Q: What is the target, and where is its site?

A: It is Cgi121, a KEOPS complex subunit from Candidatus Methanomassiliicoccus intestinalis. The site is mostly helical, mixing hydrophobic and charged side chains. Every structure and binding effect here is computed, not measured.

Q: The target sequence is: MSKVCVLGARGNFVIEELKGKLQEIGVLGLDPQMVCGKDHLLAAADCAQRAFATQHHICSTLAMETMLYASGERQIAKAAEKMSIKSPQEVALVIFDRDPQEVLTQLSLTLDDTLLEPSEEKMLRFGISQAELASVTASKKYDLVLEHVAFASLRNK

The starting 90-residue minibinder is: MSMSKKDKLIEELRKKLAKFFEKYGFKAMAESLKGFEFEEYIDYLDAIAGSDGEIRKKFKKRPEDYSEKDLEELLKIAEETIKAQEKRLQ

Predicted starting complex, target first:
Amino acid sequence: MSKVCVLGARGNFVIEELKGKLQEIGVLGLDPQMVCGKDHLLAAADCAQRAFATQHHICSTLAMETMLYASGERQIAKAAEKMSIKSPQEVALVIFDRDPQEVLTQLSLTLDDTLLEPSEEKMLRFGISQAELASVTASKKYDLVLEHVAFASLRNK
Amino acid sequence: MSMSKKDKLIEELRKKLAKFFEKYGFKAMAESLKGFEFEEYIDYLDAIAGSDGEIRKKFKKRPEDYSEKDLEELLKIAEETIKAQEKRLQ
């Protein structure tokens, strides 16, 4: 199982250039506005690693499989539309088996984990309805996102 | 304040989905079902079945337009869908 590190980062980049560099080094970059905590992406990465270990994966790379689970979507095109980097200044990173400080330096990015803090706005943006949020005890609202990710893994069997 | 037969069938559907979610550790999702209109349960059934909207295609009416017979059919589909998924998880 790969060692996974999740972090938020700031910079000043051209989006398509950053995407190219990320692909070259095998690092996943996502829109932090779609990320409801480090555990959201850690859970998605765990699902992706299990899919690869059992040969149930849909995507050719661990990074893309992680994005698929993180999105809660069934289709990679919809997942990419939902989760792709949208700001030239903010990114969420999922790093596999590499030193995160070296990755940040290589990409000219500065650590900022506050970008990954969960909020109800992010949960709504992710696709959890207002009615869902209102129906769940406050301490379980964060769990909705994690459960949707795990539920997506269940459906892929 | 008695429940109609239709309301009882909808509540039974919710209970079956909630029981499935709780059994497999989706406790927050089980709670969230109370906030849904019942036709949104159909989307969860499609997801459980692994179908691409096939169940939804059979049930496109407004909530008030579903007959008791429609709801009985939906409940049967839900039972079959959950049972099939539980077999895959064994």
């Amino acid at each position: 199982m790969s060692k996974v590190c999740v972090l938020g980062a700031r910079g000043n980049f051209v989006i398509e250039e950053l995407k190219g560099k990320l692909q070259e080094i095998g690092v996943l970059g996502l829109d932090p506005q779609m990320v409801c905590g480090k555990d959201h992406l850690l859970a998605a990465a765990d699902c992706a690693q299990r899919a690869f270990a059992t040969q149930h994966h849909i995507c050719s790379t661990l990074a893309m499989e992680t994005m698929l689970y993180a999105s809660g979507e069934r289709q990679i095109a919809k997942a990419a539309e939902k989760m792709s980097i949208k700001s030239p200044q903010e990114v969420a990173l999922v790093i596999f088996d590499r030193d995160p400080q070296e990755v940040l330096t290589q990409l000219s990015l500065t650590l900022d984990d506050t970008l990954l803090e969960p909020s109800e706005e992010k949960m709504l943006r992710f696709g959890i309805s207002q009615a869902e949020l209102a129906s769940v005890t406050a301490s379980k609202k964060y769990d909705l996102v994690l459960e949707h990710v795990a539920f997506a893994s269940l459906r892929n069997k | 304040m008695s429940m109609s037969k239709k309301d009882k069938l909808i509540e039974e559907l919710r209970k079956k989905l909630a029981k499935f979610f709780e059994k497999y550790g989706f406790k927050a999702m089980a709670e969230s079902l109370k906030g849904f209109e019942f036709e949104e349960y159909i989307d969860y059934l499609d997801a459980i079945a692994g179908s691409d909207g096939e169940i939804r295609k059979k049930f496109k009416k407004r909530p008030e337009d579903y007959s008791e017979k429609d709801l009985e059919e939906l409940l049967k589909i839900a039972e079959e869908t959950i049972k099939a998924q539980e077999k895959r998880l064994q």

How do they meet?

A: Binder Phe21, Phe26, Met29, Tyr44, Ala47 and Ile48 surround target Phe151. The binder's backbone at positions 27 to 29 hydrogen-bonds to target Glu147.

Q: What do the binder mutations F26M and E40R do?

A: They are predicted to improve binding and enter the working design. Met26 keeps the phenylalanine's contacts with target Glu147, Phe151 and Leu154 but loses Ala150, while binder Tyr24 and Gln85 gain contacts with Leu154. Position 40 makes no lasting contact before or after, so the cause is unclear.

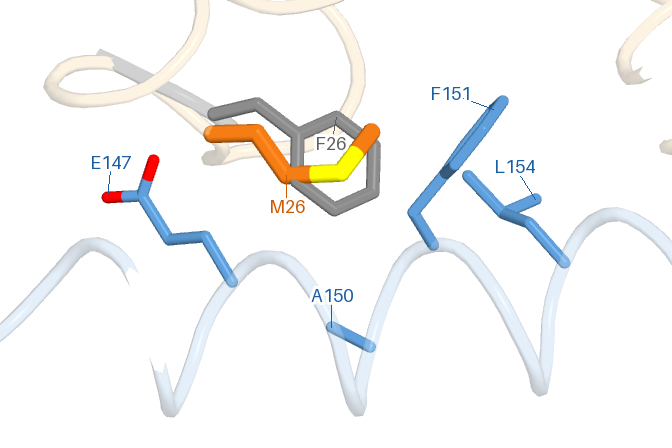
F26M is shown with target Glu147, Phe151 and Leu154, with the old side chain gray, the new orange and the target blue. In every panel, a dashed line is a polar contact in that particular model; a bond that most other predictions lack is treated as absent in the text.

Q: What about Y24R, E31R and S32N?

A: Binding is predicted to weaken sharply, with no reliable pose. In the working design, Tyr24 touches target Leu154, Ser32 touches target Glu132, and Glu31 forms a salt bridge with target Lys140, which arginine would plausibly repel.

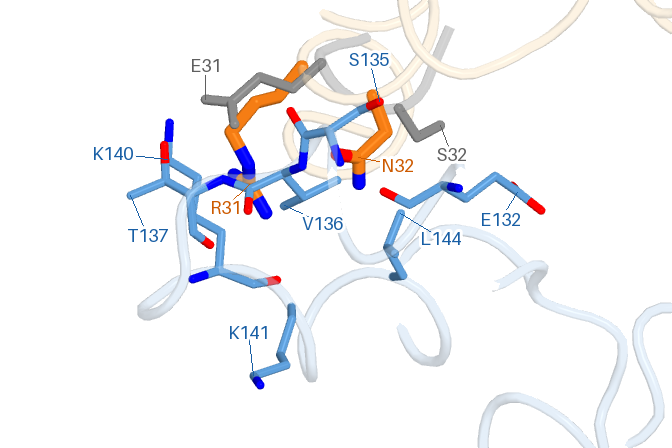
E31R and S32N are overlaid on the earlier pose near target Glu132 and Lys140.

Q: And M26V with L89V?

A: By the model, this variant is far less likely to bind, and its placement is uncertain. Met26 and Leu89 both lie against target Leu154, which shorter valines may struggle to reach.

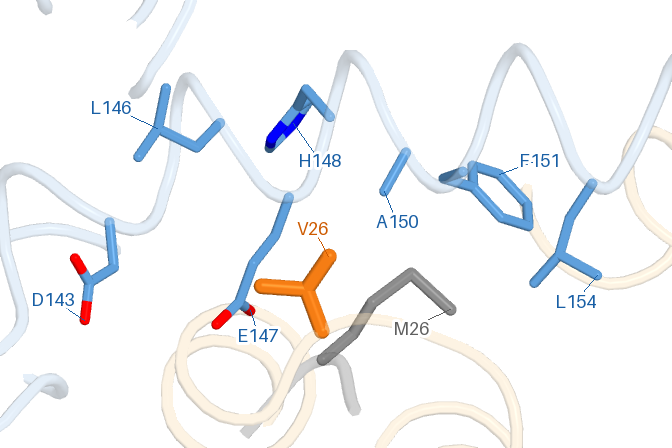
M26V is overlaid on the earlier pose beside target Phe151 and Leu154.

Q: How do A28R and D46R fare?

A: They are predicted to impair binding severely, leaving no dependable pose. Ala28 nestles against target Asp143 and Leu144, where arginine may not fit. Replacing Asp46, which grazes target Arg74, could also bring like charges together.

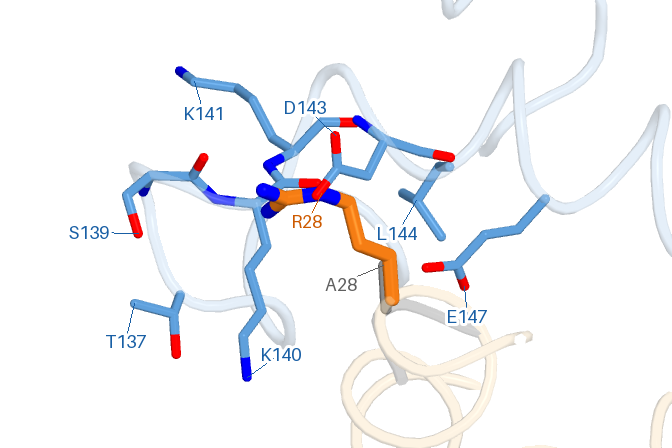
A28R is overlaid on the earlier pose near target Asp143 and Leu144.

Q: What happens with G50D, Q85N and L89Q?

A: The trio is predicted to strengthen binding and is carried forward. Gly50 only brushes target Arg74, whereas Asp50 forms a salt bridge and a backbone hydrogen bond with it. Gln89 keeps the leucine's contact with target Leu154 and takes over Gln85's hydrogen bond to that residue's backbone. The charge pairing plausibly helps, though it is not isolated.

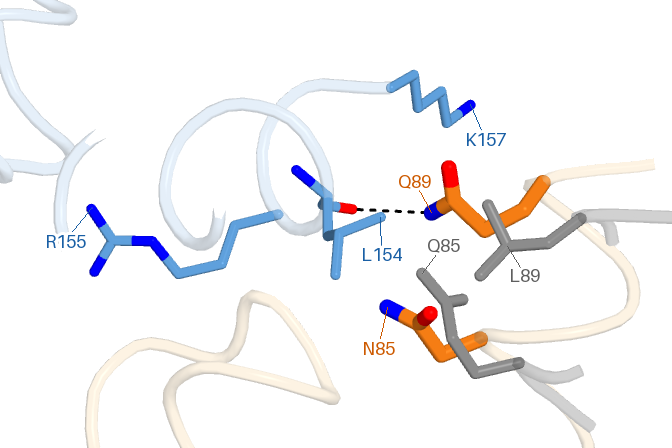
L89Q and Q85N are shown with target Leu154, Arg155 and Lys157.

Q: What of S32D and Y44A?

A: The model makes this pair much less likely to bind and cannot place it reliably. Aspartate would put a negative charge where Ser32 meets target Glu132, and alanine removes the Tyr44 ring that rests on target Phe151.

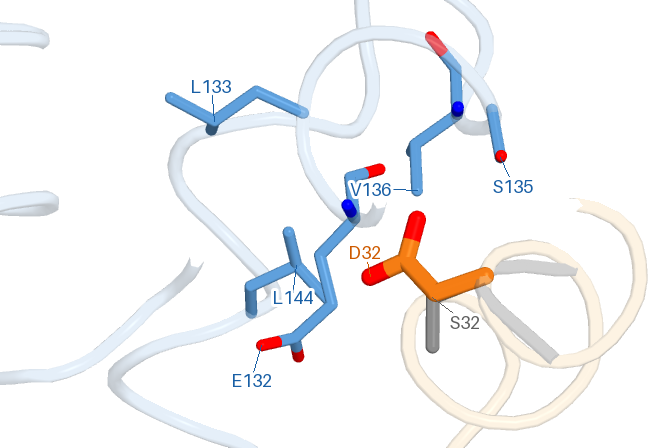
S32D is overlaid on the earlier pose near target Glu132 and Ser135.

Q: And M26F with F36I?

A: Binding is predicted to improve, and both join the working design. Met26 by now touches only target Glu147 and Phe151; the restored ring also reaches Ala150 and Leu154. Ile36 keeps the phenylalanine's contact with target Glu132 and adds Ala131. Broader packing may explain the gain, but neither mutation can take sole credit.

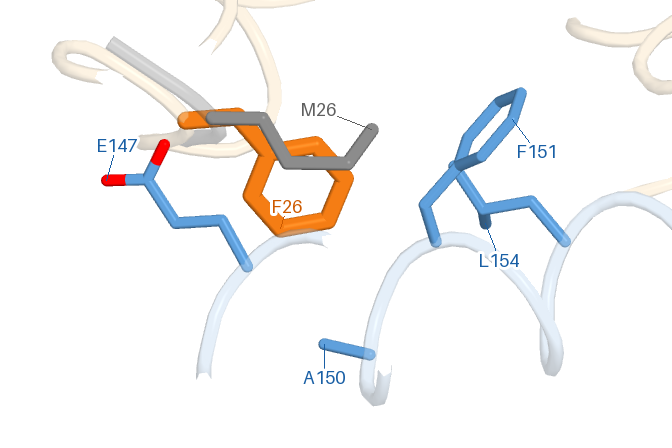
M26F is shown with target Glu147, Ala150, Phe151 and Leu154.

Q: What do F21W, I36M and Y44F do?

A: They are predicted to weaken binding greatly, and no clear pose emerges. Tryptophan may crowd target Phe151 where Phe21 fits, and methionine reshapes Ile36's contact with target Ala131 and Glu132. Phe44 lacks the hydroxyl that Tyr44 now offers to Glu132.

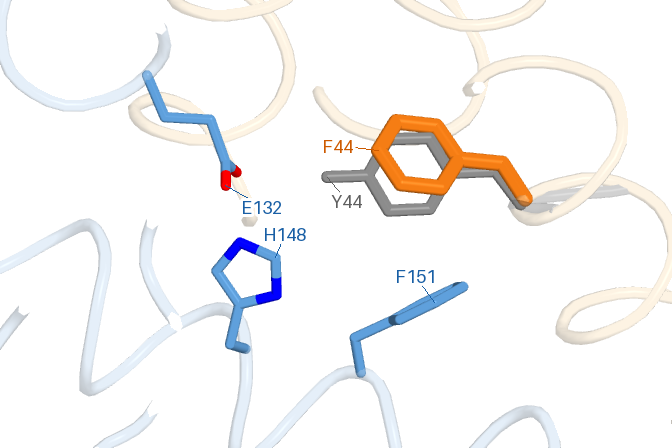
Y44F is overlaid on the earlier pose with target Glu132, His148 and Phe151.

Q: How about F26Y, A47R and Q89R?

A: This variant is far less likely to bind, by the model, with its pose unresolved. Tyrosine adds a hydroxyl to Phe26's largely hydrophobic seat. Arginine could be crowded and repelled where Ala47 meets target Phe151 and Arg155, and replacing Gln89, on target Leu154, adds more positive charge nearby.

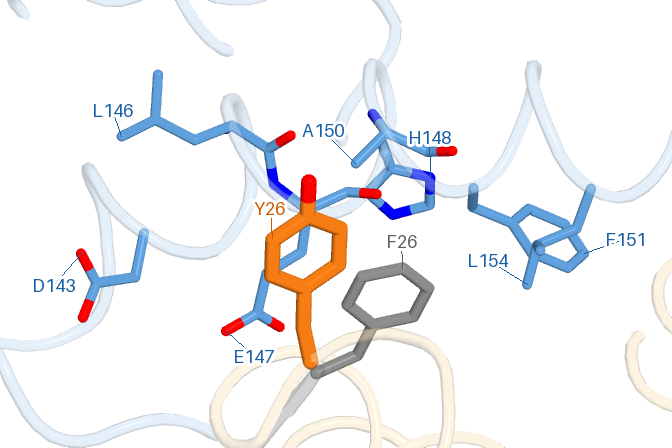
F26Y is overlaid on the earlier pose near target Ala150, Phe151 and Leu154.

Q: What follows from F26L, M29V and E31Q?

A: Binding is predicted to be badly impaired, with no trustworthy placement. Met29 spans target Leu144, Glu147, His148 and Phe151, probably too far for valine. Leucine lacks Phe26's flat ring, and glutamine cannot keep Glu31's salt bridge to target Lys140.

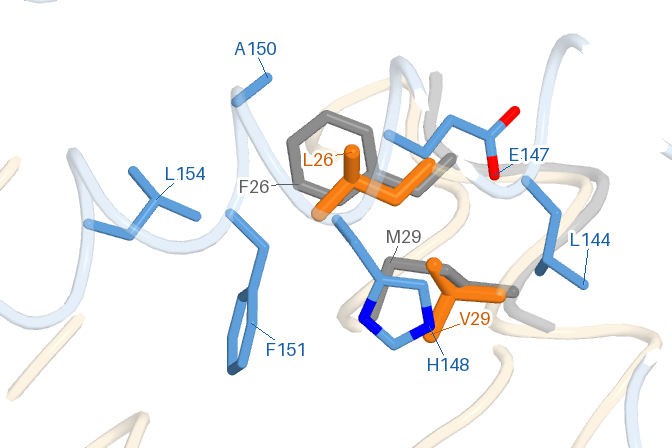
F26L and M29V are overlaid on the earlier pose near target Glu147, His148 and Phe151.

Q: And F26N with Y44F?

A: Together they are predicted to weaken binding steeply, and the pose is uncertain. Small, polar asparagine seems a poor substitute for Phe26 against target Phe151 and Leu154, and Tyr44's hydrogen bond to target Glu132 is again removed.

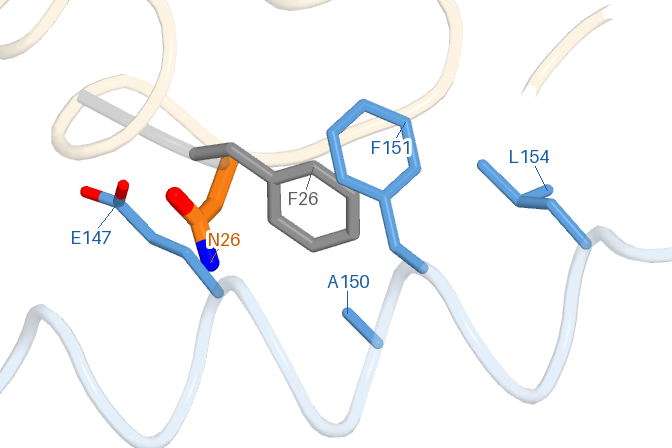
F26N is shown with target Glu147, Ala150, Phe151 and Leu154.

Q: What about S32D and D50I?

A: By the model, binding becomes much less likely, without a settled pose. Aspartate in place of Ser32 again risks repelling target Glu132, while isoleucine gives up Asp50's salt bridge with target Arg74.

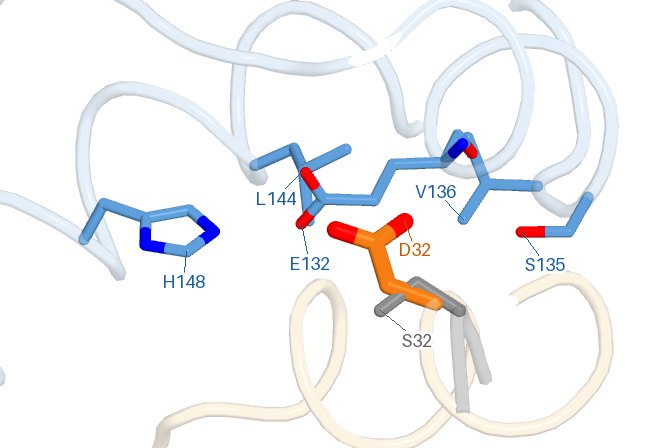
S32D is overlaid on the earlier pose near target Glu132, Ser135 and Val136.

Q: How do E31W and D52Q turn out?

A: They are predicted to impair binding heavily. Glu31 touches target Val136, hydrogen-bonds to the Thr137 backbone and pairs with Lys140, while Asp52 pairs with target Arg74. Neither neutral replacement holds a lasting contact, suggesting that one or both charges matter.

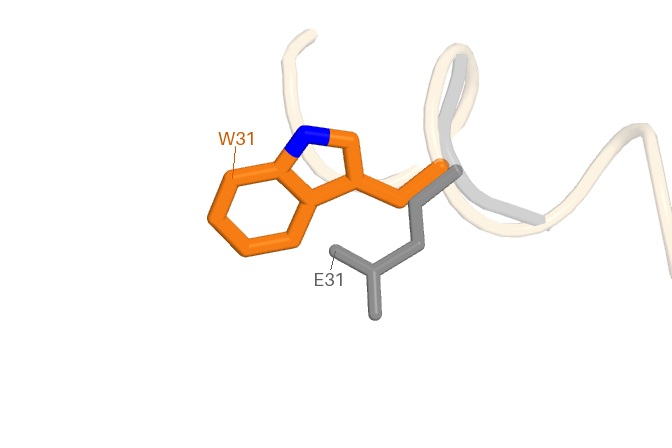
E31W is shown with the old binder overlaid on the new pose, with no target residue close enough to draw.

Q: And M29E with D52Y?

A: The pair is far less likely to bind, by the model, and has no reliable placement. Glutamate would put a charge into Met29's packed position beside acidic target Glu147, and tyrosine forfeits Asp52's salt bridge with target Arg74.

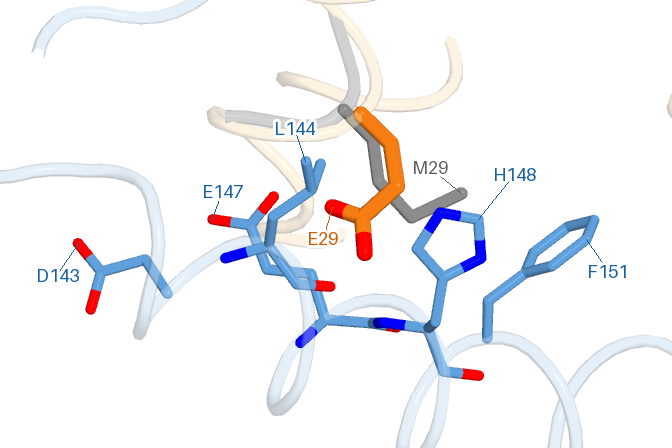
M29E is overlaid on the earlier pose near target Leu144, Glu147 and Phe151.

Q: What do I36A and Q89E do?

A: They are predicted to leave binding about the same, so the working design stays. Ala36 keeps target Glu132 but loses Ala131. Glu89 still touches target Leu154 and adds a salt bridge to Lys157. Elsewhere, binder Tyr44 loses its hydrogen bond and Asp52 its salt bridge, so gains and losses may cancel.

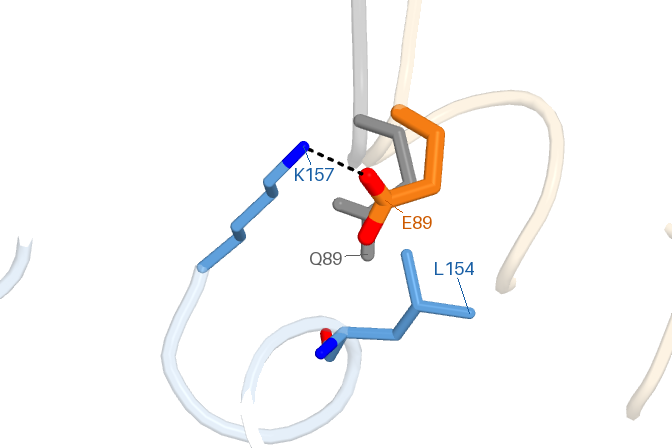
Q89E is shown with target Leu154 and Lys157.

Q: What about A28K and S32T?

A: Binding is predicted to weaken greatly, and the binder shifts. Lys28 forms a salt bridge with target Asp143 but lacks Ala28's backbone hydrogen bond to target Glu147. Thr32 leaves the serine's partners, target Glu132 and Ser135, and binder Phe26 slips off target Phe151. The larger side chains may not fit the original pose.

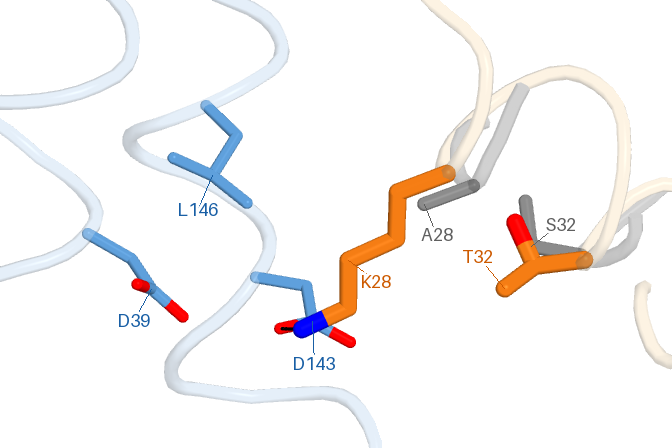
A28K and S32T are shown with the old binder overlaid on the new pose, near target Asp39, Asp143 and Leu146.

Q: Which design is best overall?

A: The one from trial 7, carrying F36I, E40R, G50D, Q85N and L89Q, with Phe26 restored. By the model it is far more likely to bind than the start, and its interface is confidently placed.

Its sequence is: MSMSKKDKLIEELRKKLAKFFEKYGFKAMAESLKGIEFERYIDYLDAIADSDGEIRKKFKKRPEDYSEKDLEELLKIAEETIKANEKRQQ

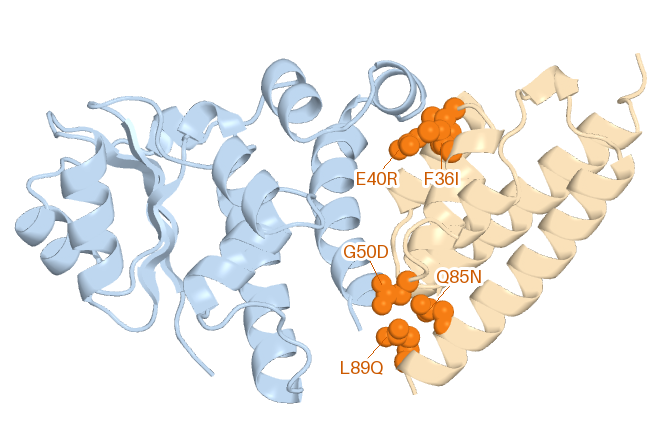
The final complex shows the target in pale blue, the binder in pale orange and the changed side chains as orange spheres.

Q: What does this target want from a binder?

A: The predictions favor a hydrophobic cluster around target Phe151 and Leu154, built from binder Phe21, Met29, Tyr44, Ile48 and phenylalanine or methionine at 26. They favor small residues at 28, 32 and 47, with the backbone at 27 to 29 hydrogen-bonded to target Glu147. At the edges, they favor Glu31 facing target Lys140, and aspartates at 50 and 52 facing target Arg74. Positions 36 and 89 appear more tolerant.

They disfavor bulk at the small positions, shortened or polar residues in the cluster, and like charges facing each other. Since every trial combines mutations, these preferences for single positions remain inferences.